# Designing a minibinder against a Snodgrassella ABC system middle component

This site posed a problem of mixed chemistry. Nonpolar side chains from the target's helices and strands lay among polar groups and stretches of backbone, so a binder had to cover the greasy patches without burying polar atoms that lacked a partner. The target was the middle component of a three-component ABC system from Snodgrassella, or possibly one domain of it. Every structure and every effect on binding described here was computed rather than measured.

Target sequence: MTYLDKNNLNNSMLSCYLQIYFFDELIEKNSKRNPDLMLFLLVLPFVWHKSSREAIQNRKFTTNFNTVIEENPLIRIKLKQRITNFSGPTIQGLNLALATGLVSVINVDINHQVTLVRTSKKLPLSIKNNMPKDMIKAIKRLANWYANMDTVSIYHLLLGNSICN

Starting binder: DPELRDELFELLIDVLKRYASFLPPEQQKPVRKLARQFVRARRSGKKIGRSLIEAVKEVGSESSEALRLLGSFAKSFIEIFSE

Computed backbone of the complex, before any changes:
Amino acid sequence: MTYLDKNNLNNSMLSCYLQIYFFDELIEKNSKRNPDLMLFLLVLPFVWHKSSREAIQNRKFTTNFNTVIEENPLIRIKLKQRITNFSGPTIQGLNLALATGLVSVINVDINHQVTLVRTSKKLPLSIKNNMPKDMIKAIKRLANWYANMDTVSIYHLLLGNSICN
Amino acid sequence: DPELRDELFELLIDVLKRYASFLPPEQQKPVRKLARQFVRARRSGKKIGRSLIEAVKEVGSESSEALRLLGSFAKSFIEIFSE
């Protein structure tokens, strides 16, 4: 069956909480930055990949993302595969966030454009206090960097390869 | 950037296929239809066509929260390519 069935129930809950923490951090850094689904796909490939998480979790908030990527080329290795592989847990986490009322879907215009928005429901303090510290540190860095980059620019930085190789 | 476009289309198609695996079998048909529309758009290399936009709207108007999230996902992708 899918790799997400039996061994990922706790991963879906943790994904939900990490994505909501990321959402809250992103809005705190830039209240005008509303995350699209494609941006959410770029959280777990760093946070749940040990080498990438360790490369970012303690960086100064003033260091730009481009510098971090240049100094840590392992972040880009097999990144497309990680984005694909973690997309299941990402989507399951967002489904749980919808089902529990942490986010909702609204129409942005009458042409059925929809977006995810935070609700007034807060992530419980007991959950926040027990989330893995390394993962929270990494999320804070990602939110800091993503807050002022549009999603296309982030994907270009991470996967763009008119240069590459 | 055509190479980035191609990579993002491949990513989206793979994500849609994984999304289908979380749905009851009877709900998988709209997702497979949407994935086929993205495959066609990838092959054409052209702008997002009307039939793809219609497929996204159809999925996004469903009462199922899972299908509405999928609609939001596919729409985010279209917005990336429209800009």
């Amino acid at each position: 069956m899918t790799y997400l069935d039996k061994n990922n129930l706790n991963n879906s809950m943790l994904s939900c909480y990490l994505q909501i923490y990321f959402f809250d951090e992103l809005i705190e850094k830039n209240s005008k930055r509303n995350p699209d689904l494609m941006l959410f796909l770029l959280v777990l490939p760093f946070v749940w990949h040990k080498s990438s998480r360790e490369a970012i979790q303690n960086r100064k908030f003033t260091t730009n993302f481009n510098t971090v990527i240049e100094e840590n080329p392992l972040i880009r290795i097999k990144l497309k595969q990680r984005i694909t592989n973690f997309s299941g847990p990402t989507i399951q986490g967002l489904n749980l966030a919808l089902a529990t009322g942490l986010v909702s879907v609204i129409n942005v215009d009458i042409n059925h454009q929809v977006t995810l928005v935070r609700t007034s429901k807060k992530l419980p303090l007991s959950i926040k206090n027990n989330m893995p510290k390394d993962m929270i540190k990494a999320i804070k860095r990602l939110a800091n960097w993503y807050a002022n980059m549009d999603t296309v620019s982030i994907y270009h930085l991470l996967l763009g390869n008119s240069i590459c190789n | 950037d055509p190479e980035l476009r191609d990579e993002l289309f491949e990513l989206l198609i793979d994500v849609l296929k994984r999304y289908a695996s979380f749905l009851p079998p009877e709900q998988q048909k709209p997702v497979r239809k949407l994935a086929r529309q993205f495959v066609r758009a990838r092959r054409s290399g052209k702008k997002i066509g009307r039939s793809l936009i219609e497929a996204v709207k159809e999925v996004g108007s469903e009462s199922s929260e899972a299908l509405r999230l999928l609609g939001s996902f596919a729409k985010s992708f279209i917005e990336i390519f429209s800009e």

The 83-residue binder met the target mainly through helices 1 and 4. Each trial was compared with its parent, the best design up to that point.

## Trial 1: V15I, A66L and L69Y

The V15I, A66L and L69Y variant showed a predicted gain in affinity and became the parent. In helix 1, I15 kept valine's contact with target S87 and also reached L41. In helix 4, A66 had only grazed target N95, whereas L66 lay against I91, N95 and L98. Y69 retained leucine's contact with target L116, added L37 and T115, and hydrogen-bonded to the L37 backbone.

The larger side chains plausibly filled spare room, but no single mutation could be credited. The pose also shifted, and binder E10 lost its salt bridge to target K80.

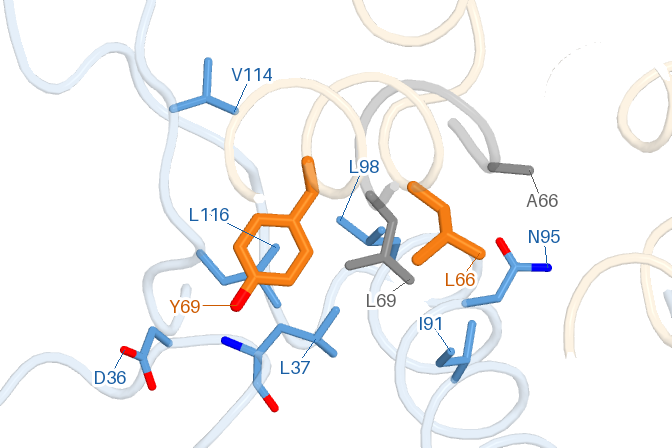
L69Y and A66L near target L37, I91, N95, L98 and L116, with old side chains in gray, new ones in orange and target residues in blue. The close-ups each come from a single predicted structure, whose polar contacts are dashed; the text follows the consensus of the predictions, so the two can differ.

## Trial 2: L8V

Carrying L8V, the binder was predicted to bind less well than the parent, which was kept. L8 in helix 1 had rested against target Y155, and the variant could not be placed reliably. Valine is shorter and less suited to helices, so lost reach or a less stable helix may have been responsible.

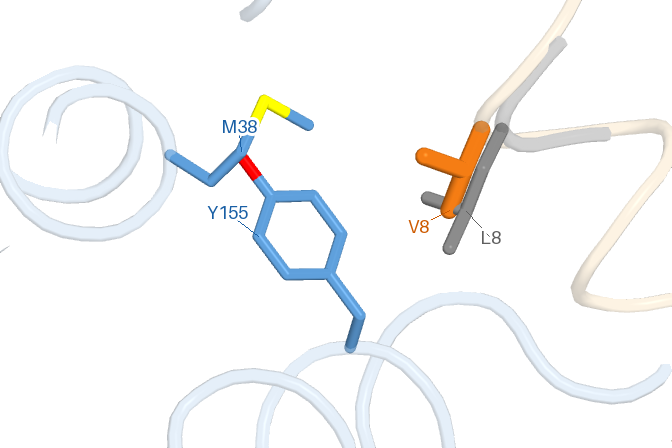
L8V beside target M38 and Y155.

## Trial 3: L8E and F22I

Computed binding strength for the L8E and F22I variant was lower than for the parent, and both mutations were dropped. No dependable complex emerged. Glutamate put a charge where leucine had met target Y155, while isoleucine removed the helix 1 ring that had covered target G88 and Q92. Either could have done the damage.

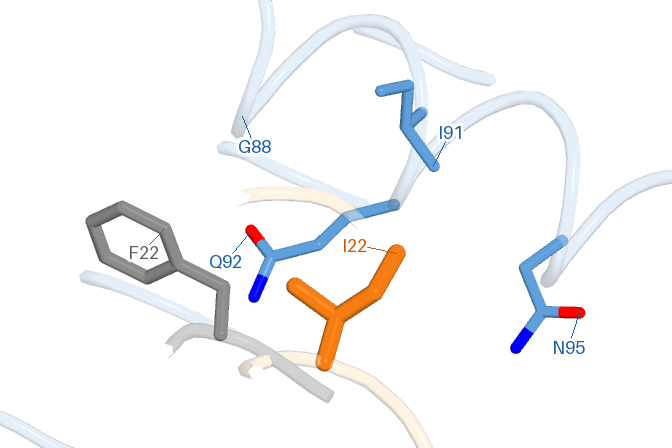
F22I near target G88, I91, Q92 and N95.

## Trial 4: L11Y

Put simply, L11Y made the modelled binder hold the target far less tightly, and it was discarded. L11, midway along helix 1, had nestled against target I83 and Y155. With tyrosine the binding mode became uncertain, perhaps because a rigid ring with a hydroxyl could not fit a space that suited leucine.

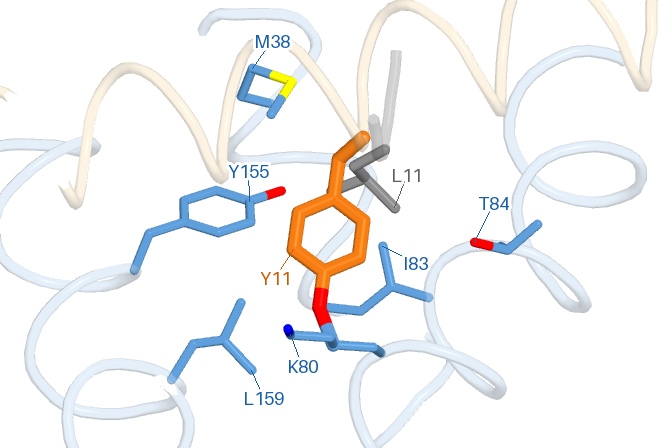
L11Y among target M38, K80, I83, T84, Y155 and L159.

## Trial 5: F73Q

Grafting F73Q onto the parent left its predicted grip about the same, so F73 stayed. This helix 4 ring had touched target L37 and M38. Glutamine instead touched D36 and L37 and hydrogen-bonded to the backbone of L37 and V114. Those bonds may have offset the lost nonpolar contact, though contacts also changed elsewhere.

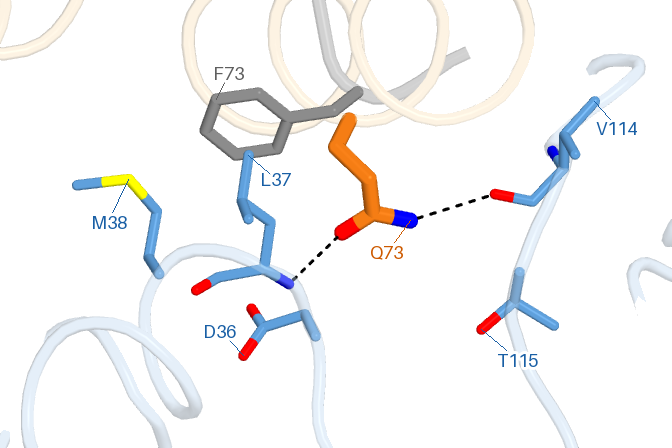
F73Q near target D36, L37, M38, V114 and T115.

## Trial 6: I15T

Against the target, I15T made for a worse binder in the prediction and was not kept. I15 had contacted target L41 and S87, but the threonine variant had no trustworthy placement. Threonine is branched like isoleucine yet smaller and polar, which probably made it a poorer neighbor for L41.

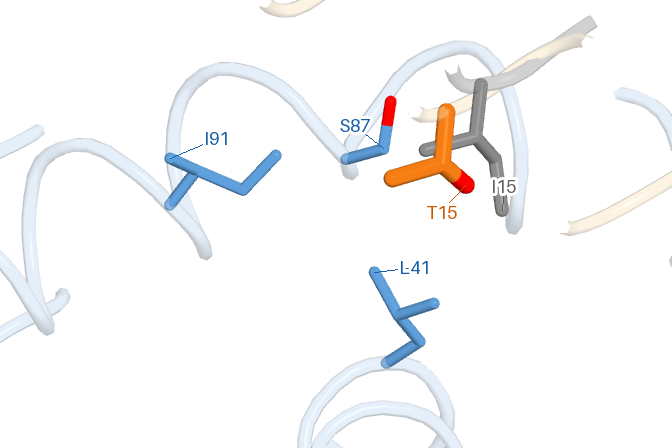
I15T beside target L41, S87 and I91.

## Trial 7: L66R

The L66R variant showed a computed loss in affinity, and the parent stood. L66 had covered target I91, N95 and L98, while the arginine complex could not be modelled with confidence. A charged group was probably costly to bury on this largely nonpolar patch.

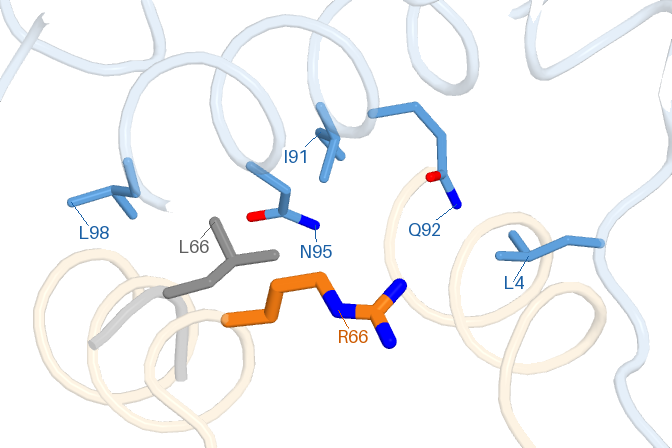
L66R near target I91, Q92, N95 and L98.

## Trial 8: F22Y and I53R

With F22Y and I53R, the binder improved in predicted binding, and both were carried forward. Y22 lay against target G88 and Q92 just as phenylalanine had. Position 53, in helix 3, made no lasting contact with the target as either residue. The contacts therefore did not explain the gain or show which mutation supplied it.

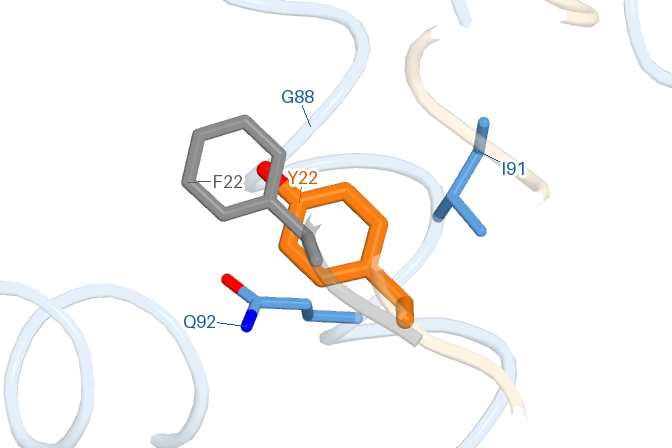
F22Y beside target G88, I91 and Q92.

## Trial 9: Y19F

Modelled binding strength for Y19F was higher than for the parent, which it replaced. Both rings met target I91 from helix 1, so the contacts offered no clear cause. One possibility was that removing the hydroxyl spared the cost of stripping water from a polar group in nonpolar surroundings.

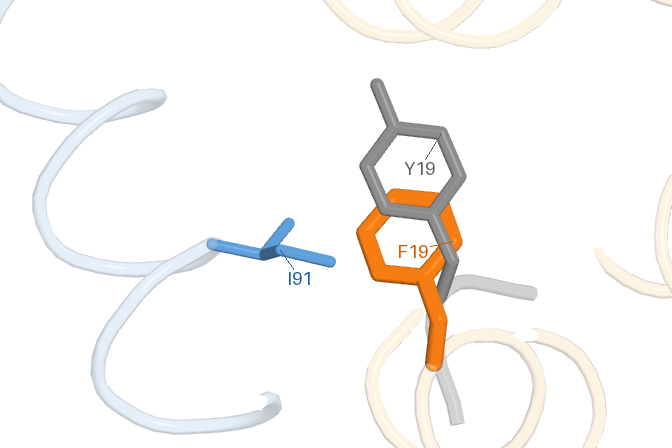
Y19F next to target I91.

## Trial 10: F73H

F73H was predicted to make the binder stick far less tightly and was rejected. Histidine touched the same target residues as phenylalanine, L37 and M38, so contacts alone did not account for the drop. Polarity could not be the whole reason, since glutamine had been tolerated in an earlier parent. Histidine may have buried polar atoms without the backbone hydrogen bonds that glutamine found.

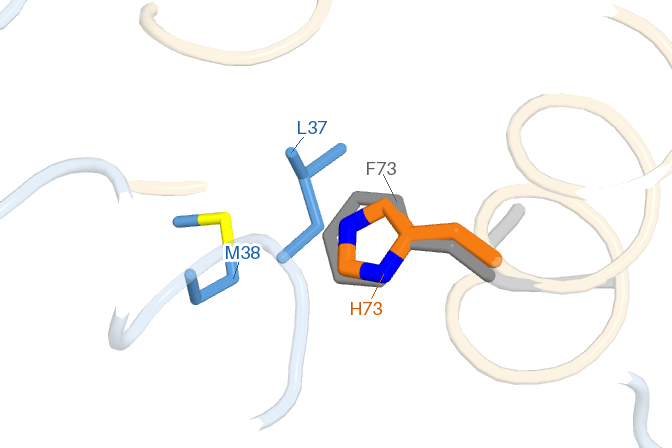
F73H beside target L37 and M38.

## Trial 11: R18E

Adding R18E to the parent improved its computed grip, and the mutation was retained. R18 in helix 1 had hydrogen-bonded to target N85 and the T84 backbone, whereas glutamate only brushed T84, N85, S87 and G88. The thinner contacts did not explain the gain. The reversed charge may have suited the wider surroundings, and arginine's bonds appeared dispensable.

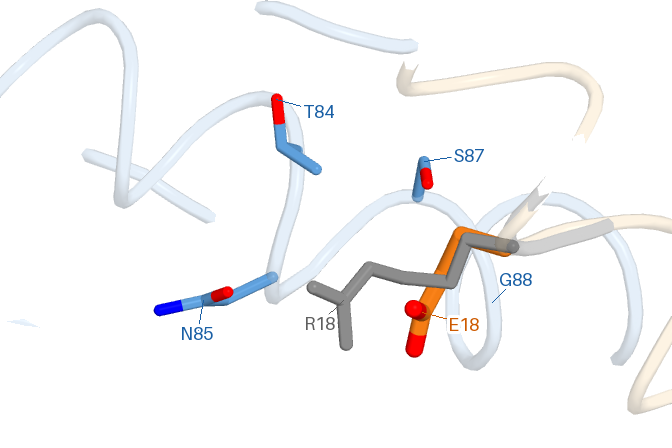
R18E near target T84, N85, S87 and G88.

## Trial 12: S72F

In the model, S72F made for a far worse binder and was set aside. S72 in helix 4 had hydrogen-bonded to target Q113 and the V114 backbone. Phenylalanine still touched those residues but formed no such bonds, and binder D1 lost its hold on target H156. A bulky ring probably could not substitute for a small hydroxyl so close to the target's backbone.

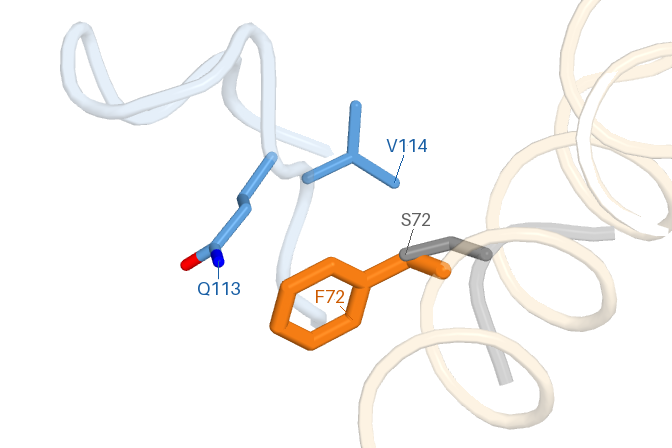
S72F beside target Q113 and V114.

## Trial 13: L66K, L70I and S76Q

The L66K, L70I and S76Q variant showed a large predicted loss in affinity, and none of these helix 4 mutations was kept. Its placement on the target was unresolved. In the parent, L66 had covered target I91, N95 and L98, L70 had skimmed L37, and S76 had hydrogen-bonded to Q113. Lysine was a natural suspect after L66R, but this trial did not isolate it.

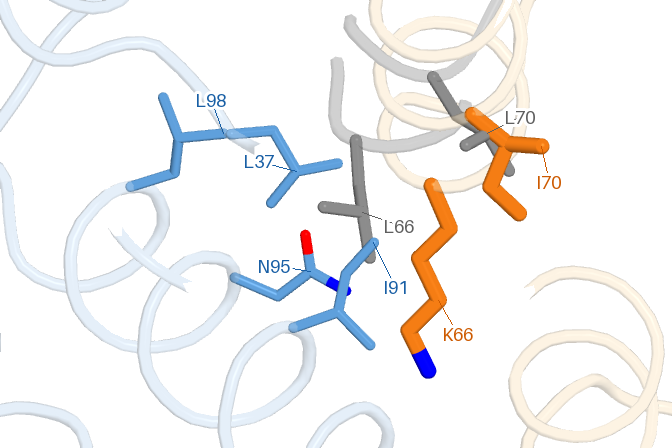
L66K and L70I near target L37, I91, N95 and L98.

## Trial 14: Y22H

Carrying Y22H, the binder was expected to bind better, and it became the parent. Histidine kept tyrosine's contacts with target G88 and Q92 but gave up P89. Nothing new appeared to explain the gain, although a compact polar ring may have suited the spot beside Q92.

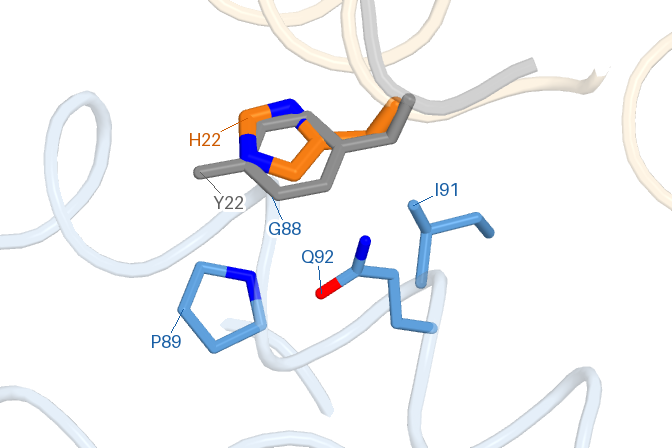
Y22H near target G88, P89, I91 and Q92.

## Trial 15: L4M, E7L and H22Y

Predicted binding strength for the L4M, E7L and H22Y variant fell below that of the parent, which was kept. In helix 1, M4 preserved leucine's contacts with target Y155 and H156. L7 traded glutamate's salt bridge to target K80 for simple contact with K80 and L159. Y22 met target G88 and Q92 as histidine had. Undoing Y22H probably contributed, and the lost salt bridge may have too.

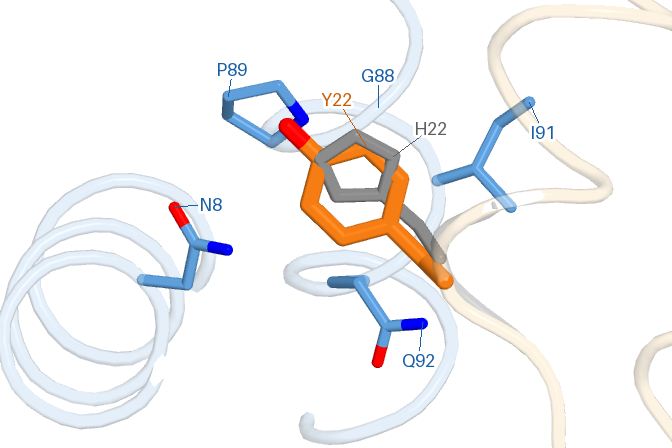
H22Y near target G88, P89, I91 and Q92.

## Trial 16: S72D

S72D made the computed complex much less tight, so serine stayed. Aspartate kept the hydrogen bond to the target's V114 backbone but lost the one to Q113, as did binder S76. Together with S72F, this suggested that the position needed a small, neutral group able to bond with Q113.

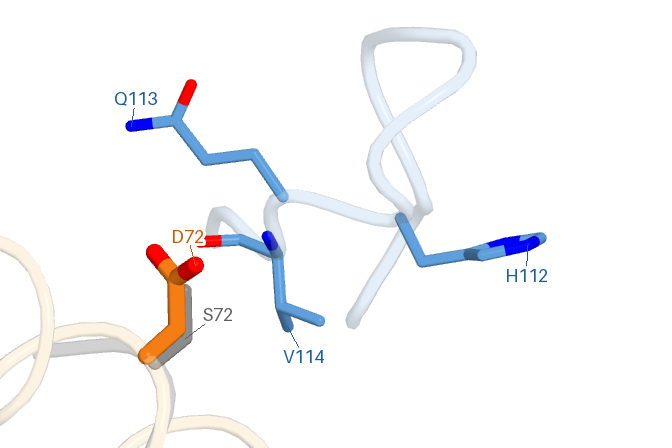
S72D beside target H112, Q113 and V114.

## Trial 17: S76Q

Introducing S76Q left the predicted grip about level, and the parent was retained. Glutamine preserved serine's hydrogen bond to target Q113 and lay against that residue, while binder K75 lost contact with it. This tolerance suggested that the loss in trial 13 came mainly from L66K, L70I or both.

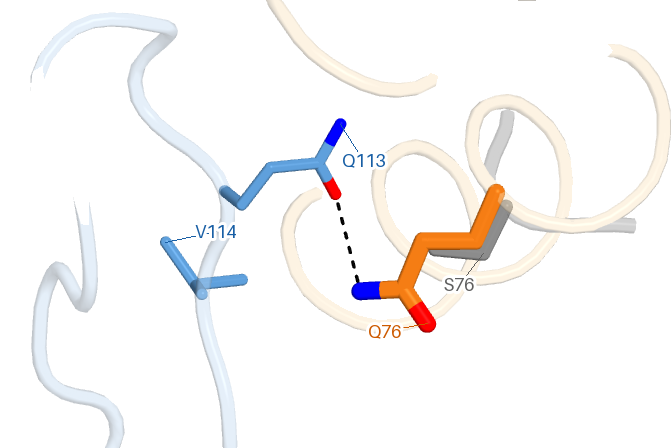
S76Q near target Q113 and V114.

## Trial 18: L4M and S72D

Together, L4M and S72D made for a far worse predicted binder, and neither was adopted. M4 added target L159 to leucine's contacts with Y155 and H156, but binder D1 let go of H156. D72 again lacked the hydrogen bond to target Q113. S72D alone had caused a large drop, so it probably dominated, leaving the effect of L4M unknown.

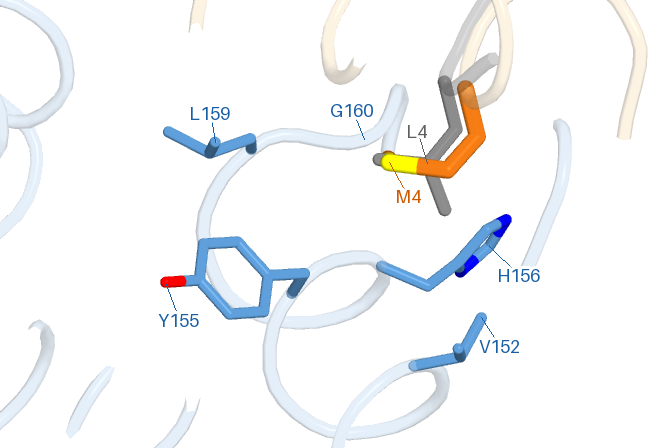
L4M among target V152, Y155, H156, L159 and G160.

## The resulting design

The best design was the one from trial 14, carrying V15I, R18E, Y19F, F22H, I53R, A66L and L69Y. It was predicted to bind far better than the starting binder, with a confidently modelled interface.

Final binder: DPELRDELFELLIDILKEFASHLPPEQQKPVRKLARQFVRARRSGKKIGRSLREAVKEVGSESSELLRYLGSFAKSFIEIFSE

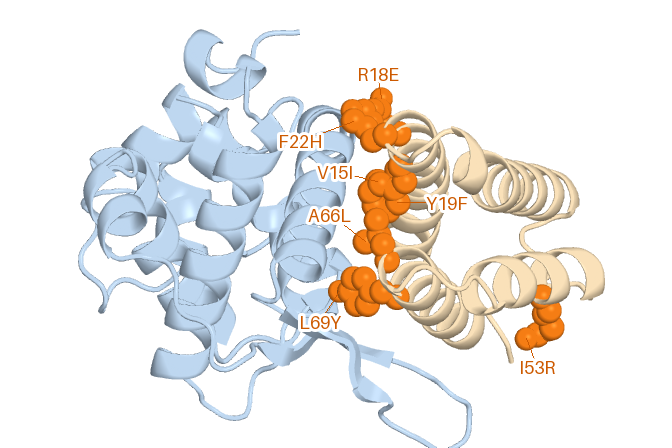
The whole final complex, with the target in pale blue, the binder in pale orange and side chains that differ from the start as orange spheres.

## What this target wants from a binder

The predictions favored a nonpolar stripe along binder helix 1: L8 against target Y155, L11 against I83, I15 against L41 and S87, and F19 against L37, L41, S87 and I91. Polar residues flanked it, with glutamate preferred to arginine at 18 and histidine to tyrosine at 22. Binder D1 bonded to target H156 and E7 to K80, though neither was tested alone.

On helix 4, the favored designs had L66 over target I91, N95 and L98, and Y69 reaching the L37 backbone, although these arrived together. Binder position 72 favored serine, bonded to target Q113 and the V114 backbone. Position 73 accepted phenylalanine or a backbone-bonding glutamine, and 76 accepted serine or glutamine bonded to target Q113.

The predictions argued against valine at binder position 8, tyrosine at 11, threonine at 15, positive charge at 66, bulk or negative charge at 72, and histidine at 73. Extra contacts were an unreliable guide, since the favored mutations R18E and Y22H each gave some up.